Researcher: How does the starting nanobody sit on its target, Methylobacterium thioredoxin?
Target: MTIPSVTDATFQAEVLDTAAPVLLKLWAPWCGPCRAMNPVIEEVAAEYADEIAVRAANIEADPAIAERLAVRGIPLLVLFRDGAEVGRVSGVLSKTRVCVFIDGHLGSAE
Starting design: QVQLVETGGGLVQPGGSLRLSCTASGFTDDYALMTWYRQAPGKQRELVAVIIWAGTDKNYTDSVRGRFTISRDNTKNMVYLQMNSLKPEDTAVYYCNVLGGKSWGQGTQVTVSS

Folding the sequences together gives this model.
């Protein structure tokens, strides 16, 4: 239920070196819009549990992740597949918009 | 393209105040993080303060918390840094940028000296 955290130390193993695609949410504790996305991301994690891994990274605690991904704003969702970023989207999004984002990059009909 | 111009630096005595301004144009993302950084001679550039462009959510590095205030006026494309209770350790060139931005302005020099 809780979205697992990724740190500077675990990013390679938990985001890049994975068999499943990874949806990574970038956030900070002081970011109100990031908290508004929490229920949406939890619903997505539950719905896509057999298809993707969902992770979160706090850009204040782990700034190397933010630098590596050239994060310019939060909340940010980044989708990884086979060790590479395949897409990103920022802002406060509805569940439908997040699902369209995931499906558009992973070809859910396949 | 984002254009960033810093002003408002100067020479002040310890305990003094300055207000830095950053003109930001070409900006299109409401959720972008506008930042102030500083770089003292021989040191790495460090984050000082951050604010969400179209919001009020903000944070500060511990050494300036309670003394500095970041703010913005999006109707004028401005980000500000109010610096109170200045210390010699605050001496640096101050830069504004978007988080992760690779292009830097000239910065504005702040010197705190008796």
């Amino acid at each position: 239920m809780t979205i697992p955290s990724v740190t500077d130390a675990t990013f390679q193993a938990e985001v890049l070196d994975t068999a499943a695609p990874v949806l990574l949410k970038l956030w900070a504790p002081w970011c109100g819009p990031c908290r508004a996305m929490n229920p949406v991301i939890e619903e997505v994690a539950a719905e896509y549990a057999d298809e993707i891994a969902v992770r979160a990274a706090n850009i204040e605690a782990d700034p190397a992740i933010a630098e590596r991904l050239a994060v310019r704003g939060i909340p940010l969702l980044v989708l990884f597949r086979d060790g590479a970023e395949v897409g990103r989207v920022s802002g406060v999004l509805s569940k439908t918009r997040v699902c369209v984002f995931i499906d558009g990059h992973l070809g859910s009909a396949e | 393209q984002v254009q960033l111009v810093e002003t408002g630096g100067g020479l002040v005595q310890p305990g003094g105040s300055l207000r830095l301004s950053c003109t930001a144009s070409g900006f299109t993302d409401d959720y972008a993080l506008m930042t102030w950084y500083r770089q003292a001679p021989g040191k790495q550039r460090e984050l000082v303060a951050v604010i969400i462009w179209a919001g009020t959510d903000k944070n500060y590095t511990d050494s300036v918390r309670g003394r500095f205030t970041i703010s913005r006026d999006n109707t004028k494309n401005m980000v500000y840094l109010q610096m109170n209770s200045l210390k010699p350790e605050d001496t640096a060139v101050y830069y504004c940028n978007v988080l992760g931005g690779k292009s830097w302005g000239q910065g504005t020099q702040v010197t705190v000296s008796s």

Modeller: Every structure and outcome here is a prediction, with no measured affinity behind it. Numbering runs sequentially along each chain.

In CDR1, Tyr31 rests on target Pro33, Pro75, Gly91 and Val92, and Leu33 on target Trp30 and Ile74. Their backbones hydrogen-bond to those of target Ile74 and Arg72, respectively. In CDR2, Val50, Ile52, Asp57 and Asn59 gather around target Trp30, while Leu99 in CDR3 meets target Arg72.

Researcher: With that as the parent sequence, what does Asp57Tyr do?

Modeller: Asp57 touches target Trp30 and Cys31 and hydrogen-bonds to the target's Gly32 backbone. The mutant ranks far worse, with no reliable pose. Tyrosine is probably too large to reproduce that close polar contact.

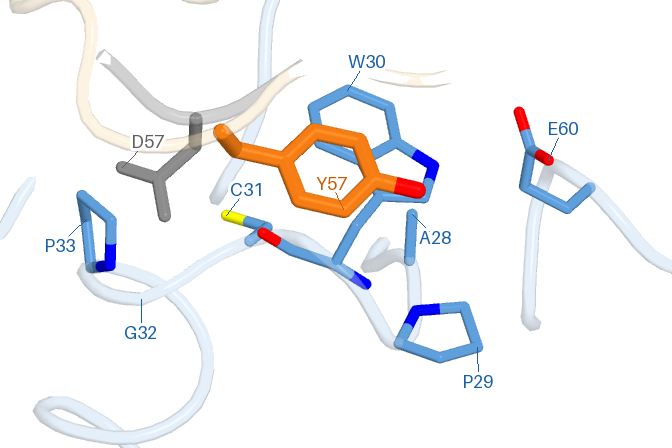
Asp57Tyr is overlaid on the parent pose, with the old side chain gray, the new one orange and target residues, including Trp30 and Gly32, blue. Dashes in these pictures mark polar contacts in a single prediction; the discussion ignores those that don't recur across predictions.

Researcher: And Leu33Asp?

Modeller: Leu33 lies against target Trp30 and Ile74. This is expected to be a much weaker binder, and its placement is uncertain. Burying a charge against those hydrophobic side chains is likely costly.

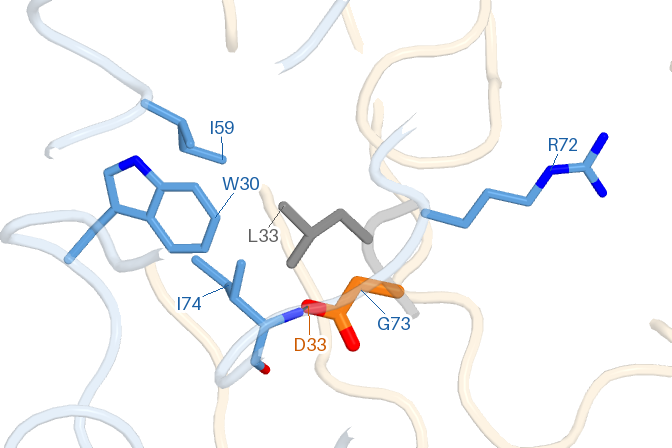
Leu33Asp is shown with target Trp30, Arg72 and Ile74.

Researcher: What about Asp57Arg?

Modeller: It replaces the aspartate bonded to target Gly32, and is far inferior by the score. No dependable pose emerges. Like tyrosine, arginine may be too bulky, and its side chain cannot accept a backbone hydrogen bond.

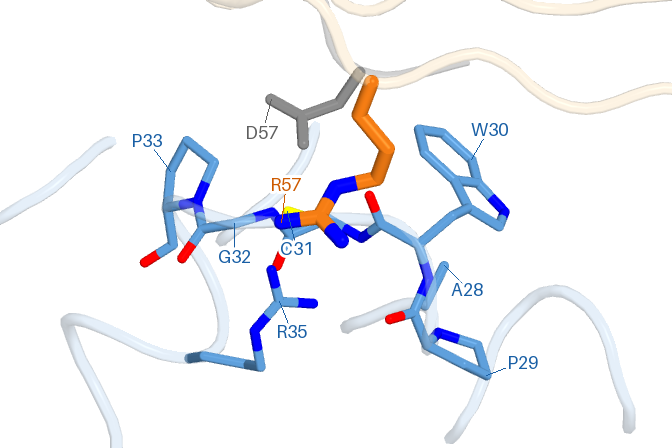
Asp57Arg is overlaid on the parent pose near target Trp30, Gly32 and Arg35.

Researcher: How do Asp29Gly, Tyr31Trp, Leu33Tyr and Leu99Lys fare together?

Modeller: Asp29 grazes target Ser90, Tyr31 and Leu33 cover the patch around target Ile74, and Leu99 meets target Arg72. The combination ranks far worse and cannot be placed confidently. Larger rings may disturb the backbone pairing, though no change is isolated.

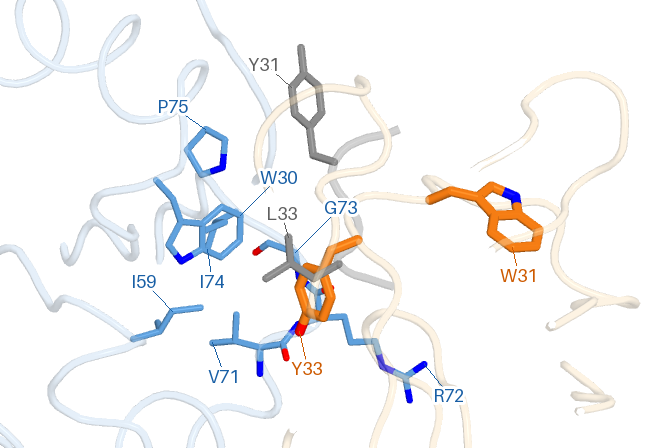
Leu33Tyr and Tyr31Trp are overlaid on the parent pose near target Trp30 and Ile74.

Researcher: What happens with Lys58Ile?

Modeller: Lys58 only brushes target Trp30. The mutant ranks worse. Isoleucine makes the same glancing contact, and binder Val98 now reaches target Arg72, so the contacts do not explain the decline.

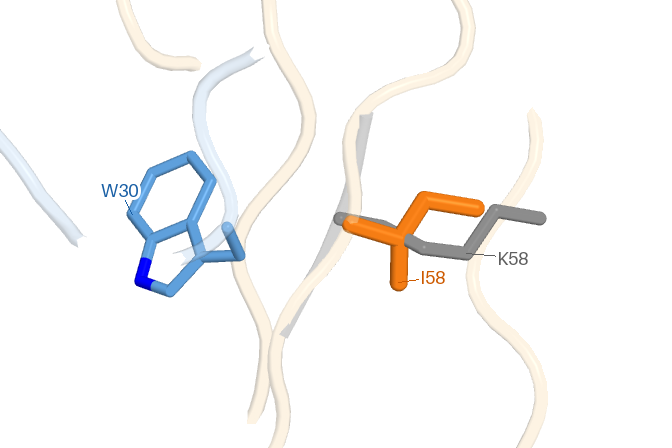
Lys58Ile is shown beside target Trp30.

Researcher: And Leu33Phe, Ile52Thr, Asp57Tyr and Lys58Arg?

Modeller: All four original residues border target Trp30, Lys58 only faintly, and Ile52 also touches target Cys31 and Pro33. Predicted binding is much weaker, without a trustworthy pose. Asp57Tyr was damaging alone and could suffice, leaving the others hard to judge.

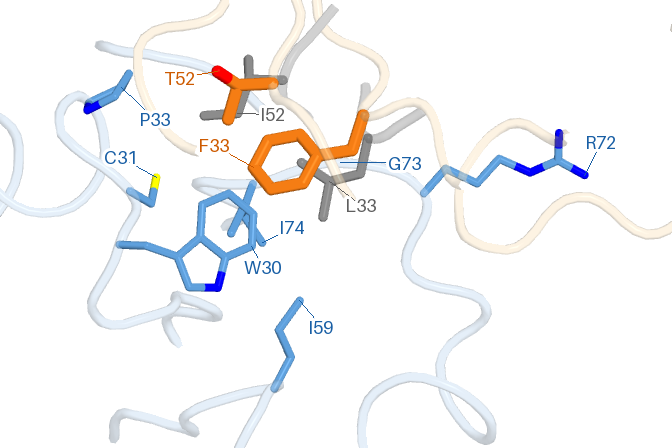
Leu33Phe and Ile52Thr are overlaid on the parent pose near target Trp30 and Pro33.

Researcher: What about Tyr31Lys, Asn59Leu, Gly101Asp and Lys102Arg?

Modeller: Tyr31 sits against target Pro33 and Pro75, Asn59 hydrogen-bonds to target Glu60, Gly101 skims target Arg72, and Lys102 has no lasting contact. By the score this mutant is far inferior, and its pose is unresolved. Losing the ring and the hydrogen bond could both contribute.

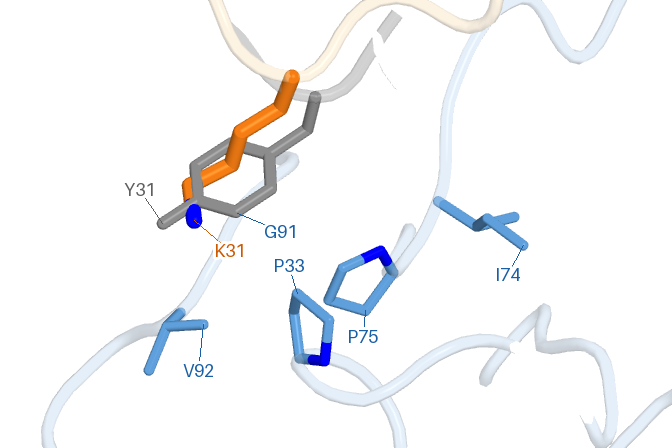
Tyr31Lys is overlaid on the parent pose near target Pro33, Pro75 and Val92.

Researcher: What does Gly55Phe do?

Modeller: Gly55, in CDR2, has no consistent contact with the target. The mutant ranks better and becomes the parent sequence. Phe55 rests on target Pro33, and binder Val98 gains contact with target Arg72. Aromatic faces pair well with proline rings, so this plausibly extends the hydrophobic interface.

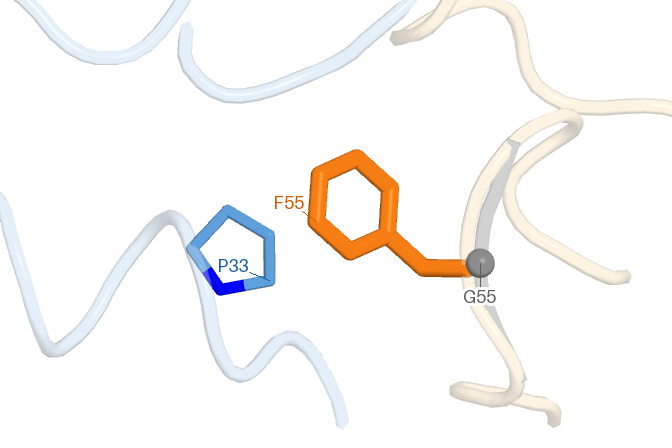
Gly55Phe is shown beside target Pro33.

Researcher: And Gly100Asn?

Modeller: Gly100, in CDR3, lightly touches target Val71. This is expected to be a stronger binder, and the change is carried forward. Asn100 hydrogen-bonds to the backbones of target Ala66 and Val71, while binder Leu99 loses contact with target Arg72. The amide probably anchors the loop well enough to outweigh that loss.

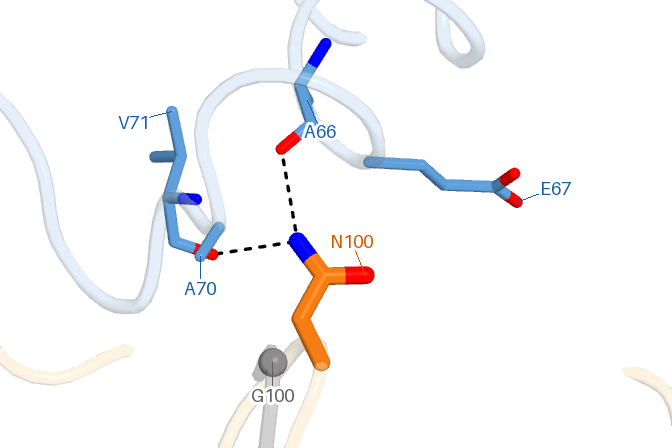
Gly100Asn is shown with target Ala66, Ala70 and Val71.

Researcher: How about Asp30Pro, Thr56Pro, Lys58Thr and Gly101Asn?

Modeller: Lys58 grazes target Trp30, and the other three have no persistent contact in this parent sequence. Superior by the score, the mutant becomes the new parent sequence. Asn101 lies against target Arg72 and hydrogen-bonds to it, Thr58 still grazes the tryptophan, and neither proline engages the target. The new bond may help, as may stiffer loops, but their effects cannot be separated.

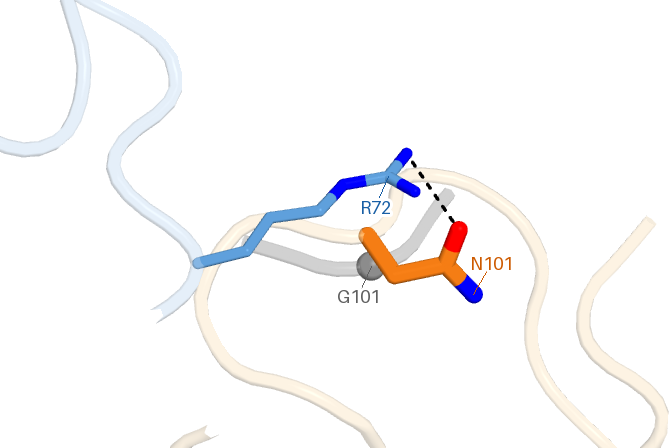
Gly101Asn is shown beside target Arg72.

Researcher: What comes of Tyr31Lys, Leu33Gln, Asp57Val and Asn59Val?

Modeller: Tyr31 and Leu33 hold the hydrophobic patch, with Tyr31 now also bonded to the target's Val92 backbone. Asp57 and Asn59 bond to target Gly32 and Glu60. The mutant ranks far worse, with no convincing pose. It puts polar groups on nonpolar surface and removes hydrogen-bonding side chains, both likely mismatches.

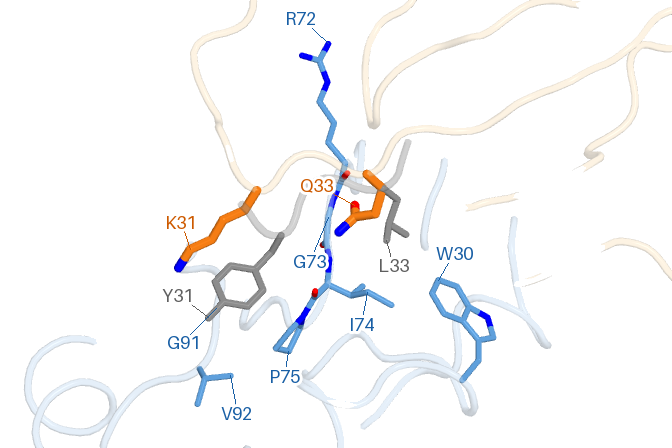
Tyr31Lys and Leu33Gln are overlaid on the parent pose near target Trp30, Ile74 and Val92.

Researcher: And Ile52Met?

Modeller: Ile52 touches target Trp30, Cys31 and Pro33. The ranking is about level, so the parent sequence stays. Methionine keeps those contacts, although binder Leu33 loses its contact with target Gly73. The site appears to accept another hydrophobic side chain of similar size.

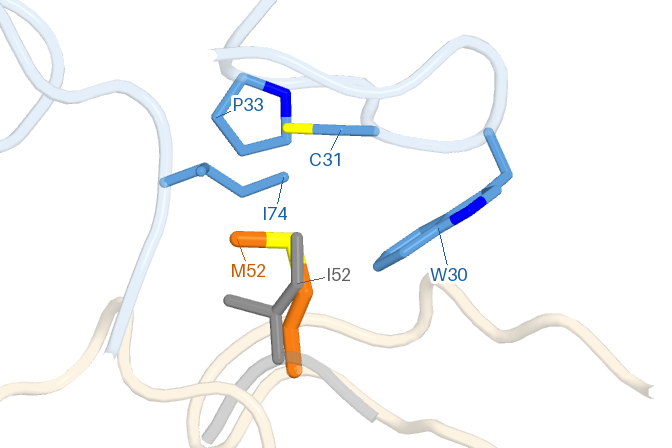
Ile52Met is shown with target Trp30, Cys31 and Pro33.

Researcher: What about Tyr31Asp, Ile52Val, Phe55Leu and Asn59Glu?

Modeller: Tyr31, Ile52 and Phe55 surround target Pro33, and Asn59 bonds to target Glu60. A much weaker binder is predicted, with uncertain placement. Less coverage of the proline and repulsion between the glutamates are both possible causes.

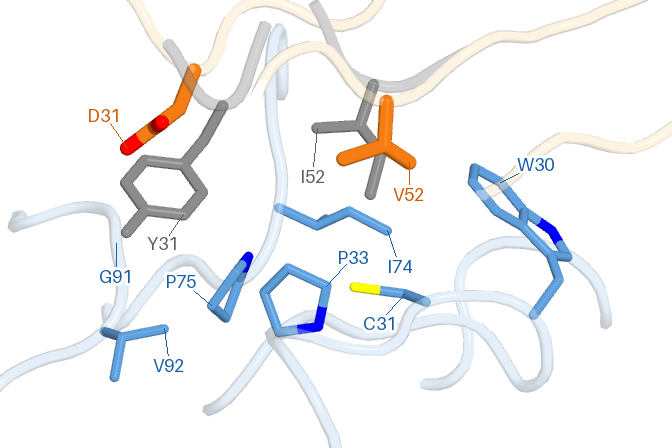
Tyr31Asp and Ile52Val are overlaid on the parent pose near target Trp30, Pro33 and Pro75.

Researcher: And Tyr31Arg, Val50Leu, Phe55Lys and Thr58Arg?

Modeller: Tyr31 and Phe55 contact target Pro33, while Val50 and, marginally, Thr58 meet target Trp30. This ranks far worse and yields no reliable pose. Trading rings for charges probably suits the nonpolar surface poorly, though no single change can be blamed.

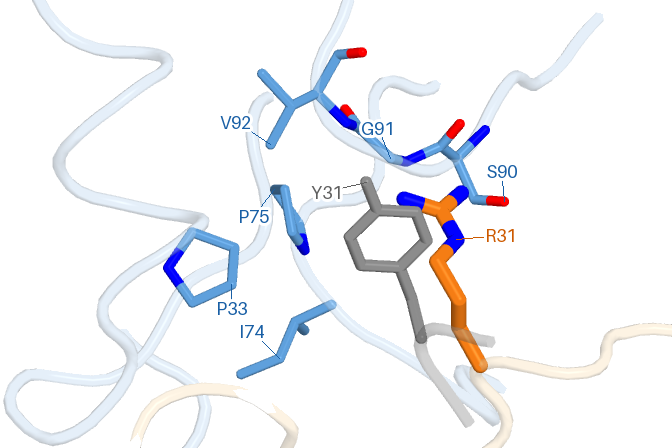
Tyr31Arg is overlaid on the parent pose near target Pro33, Pro75 and Val92.

Researcher: What does Asn101Val do?

Modeller: Asn101 touches and hydrogen-bonds to target Arg72. The mutant is roughly equal by the score, and asparagine stays. Valine keeps the contact without the bond, suggesting that this bond is dispensable.

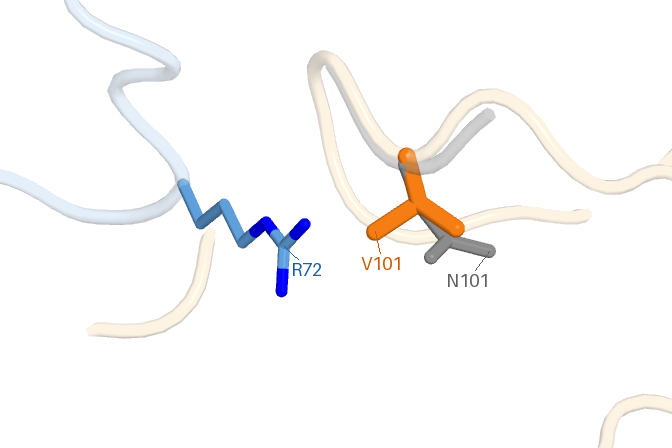
Asn101Val is shown beside target Arg72.

Researcher: And Ala32Pro?

Modeller: Ala32, in CDR1, just brushes target Arg72 and Gly73. The mutant ranks far worse. Proline keeps those light contacts, but binder Tyr31 loses its packing against target Pro33, Ile74 and Pro75 and picks up target Ser90. Binder Leu99 regains target Arg72. Proline's constrained backbone probably shifts the neighbouring tyrosine out of place.

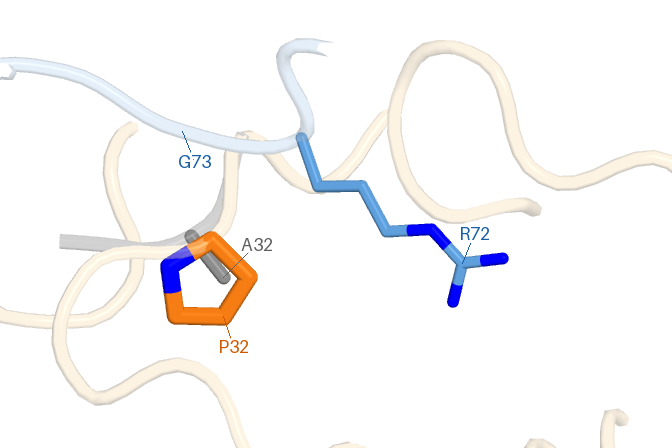
Ala32Pro is shown with target Arg72 and Gly73.

Researcher: Which design is best overall?

Modeller: The one carrying Asp30Pro, Gly55Phe, Thr56Pro, Lys58Thr, Gly100Asn and Gly101Asn. It ranks far better than the start, with a confidently predicted interface.
Final design: QVQLVETGGGLVQPGGSLRLSCTASGFTDPYALMTWYRQAPGKQRELVAVIIWAFPDTNYTDSVRGRFTISRDNTKNMVYLQMNSLKPEDTAVYYCNVLNNKSWGQGTQVTVSS

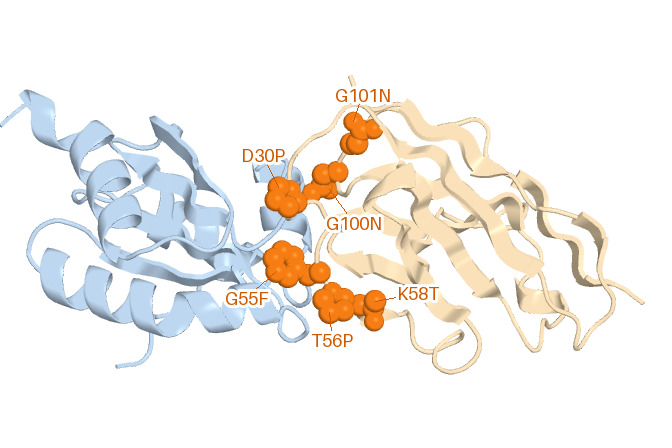
The final complex shows the target in pale blue and the binder in pale orange, with changed side chains as orange spheres.

Researcher: What does this target want from a binder?

Modeller: The predictions favor Tyr31 and Leu33 on the hydrophobic patch, with their backbones paired to target Ile74 and Arg72. Around target Trp30, they favor hydrophobic Val50 and isoleucine or methionine at binder position 52, beside short, polar Asp57 and Asn59. The side chains at binder positions 31, 50 and 59 change only in combinations, so their requirements are less certain.

They also favor an aromatic ring at binder position 55 against target Pro33, and Asn100 bonding to the target backbone, while either asparagine or valine at binder position 101 can meet target Arg72. They disfavor charge on the hydrophobic patch and, in the binder, bulky replacements for Asp57, isoleucine at 58 and proline at 32.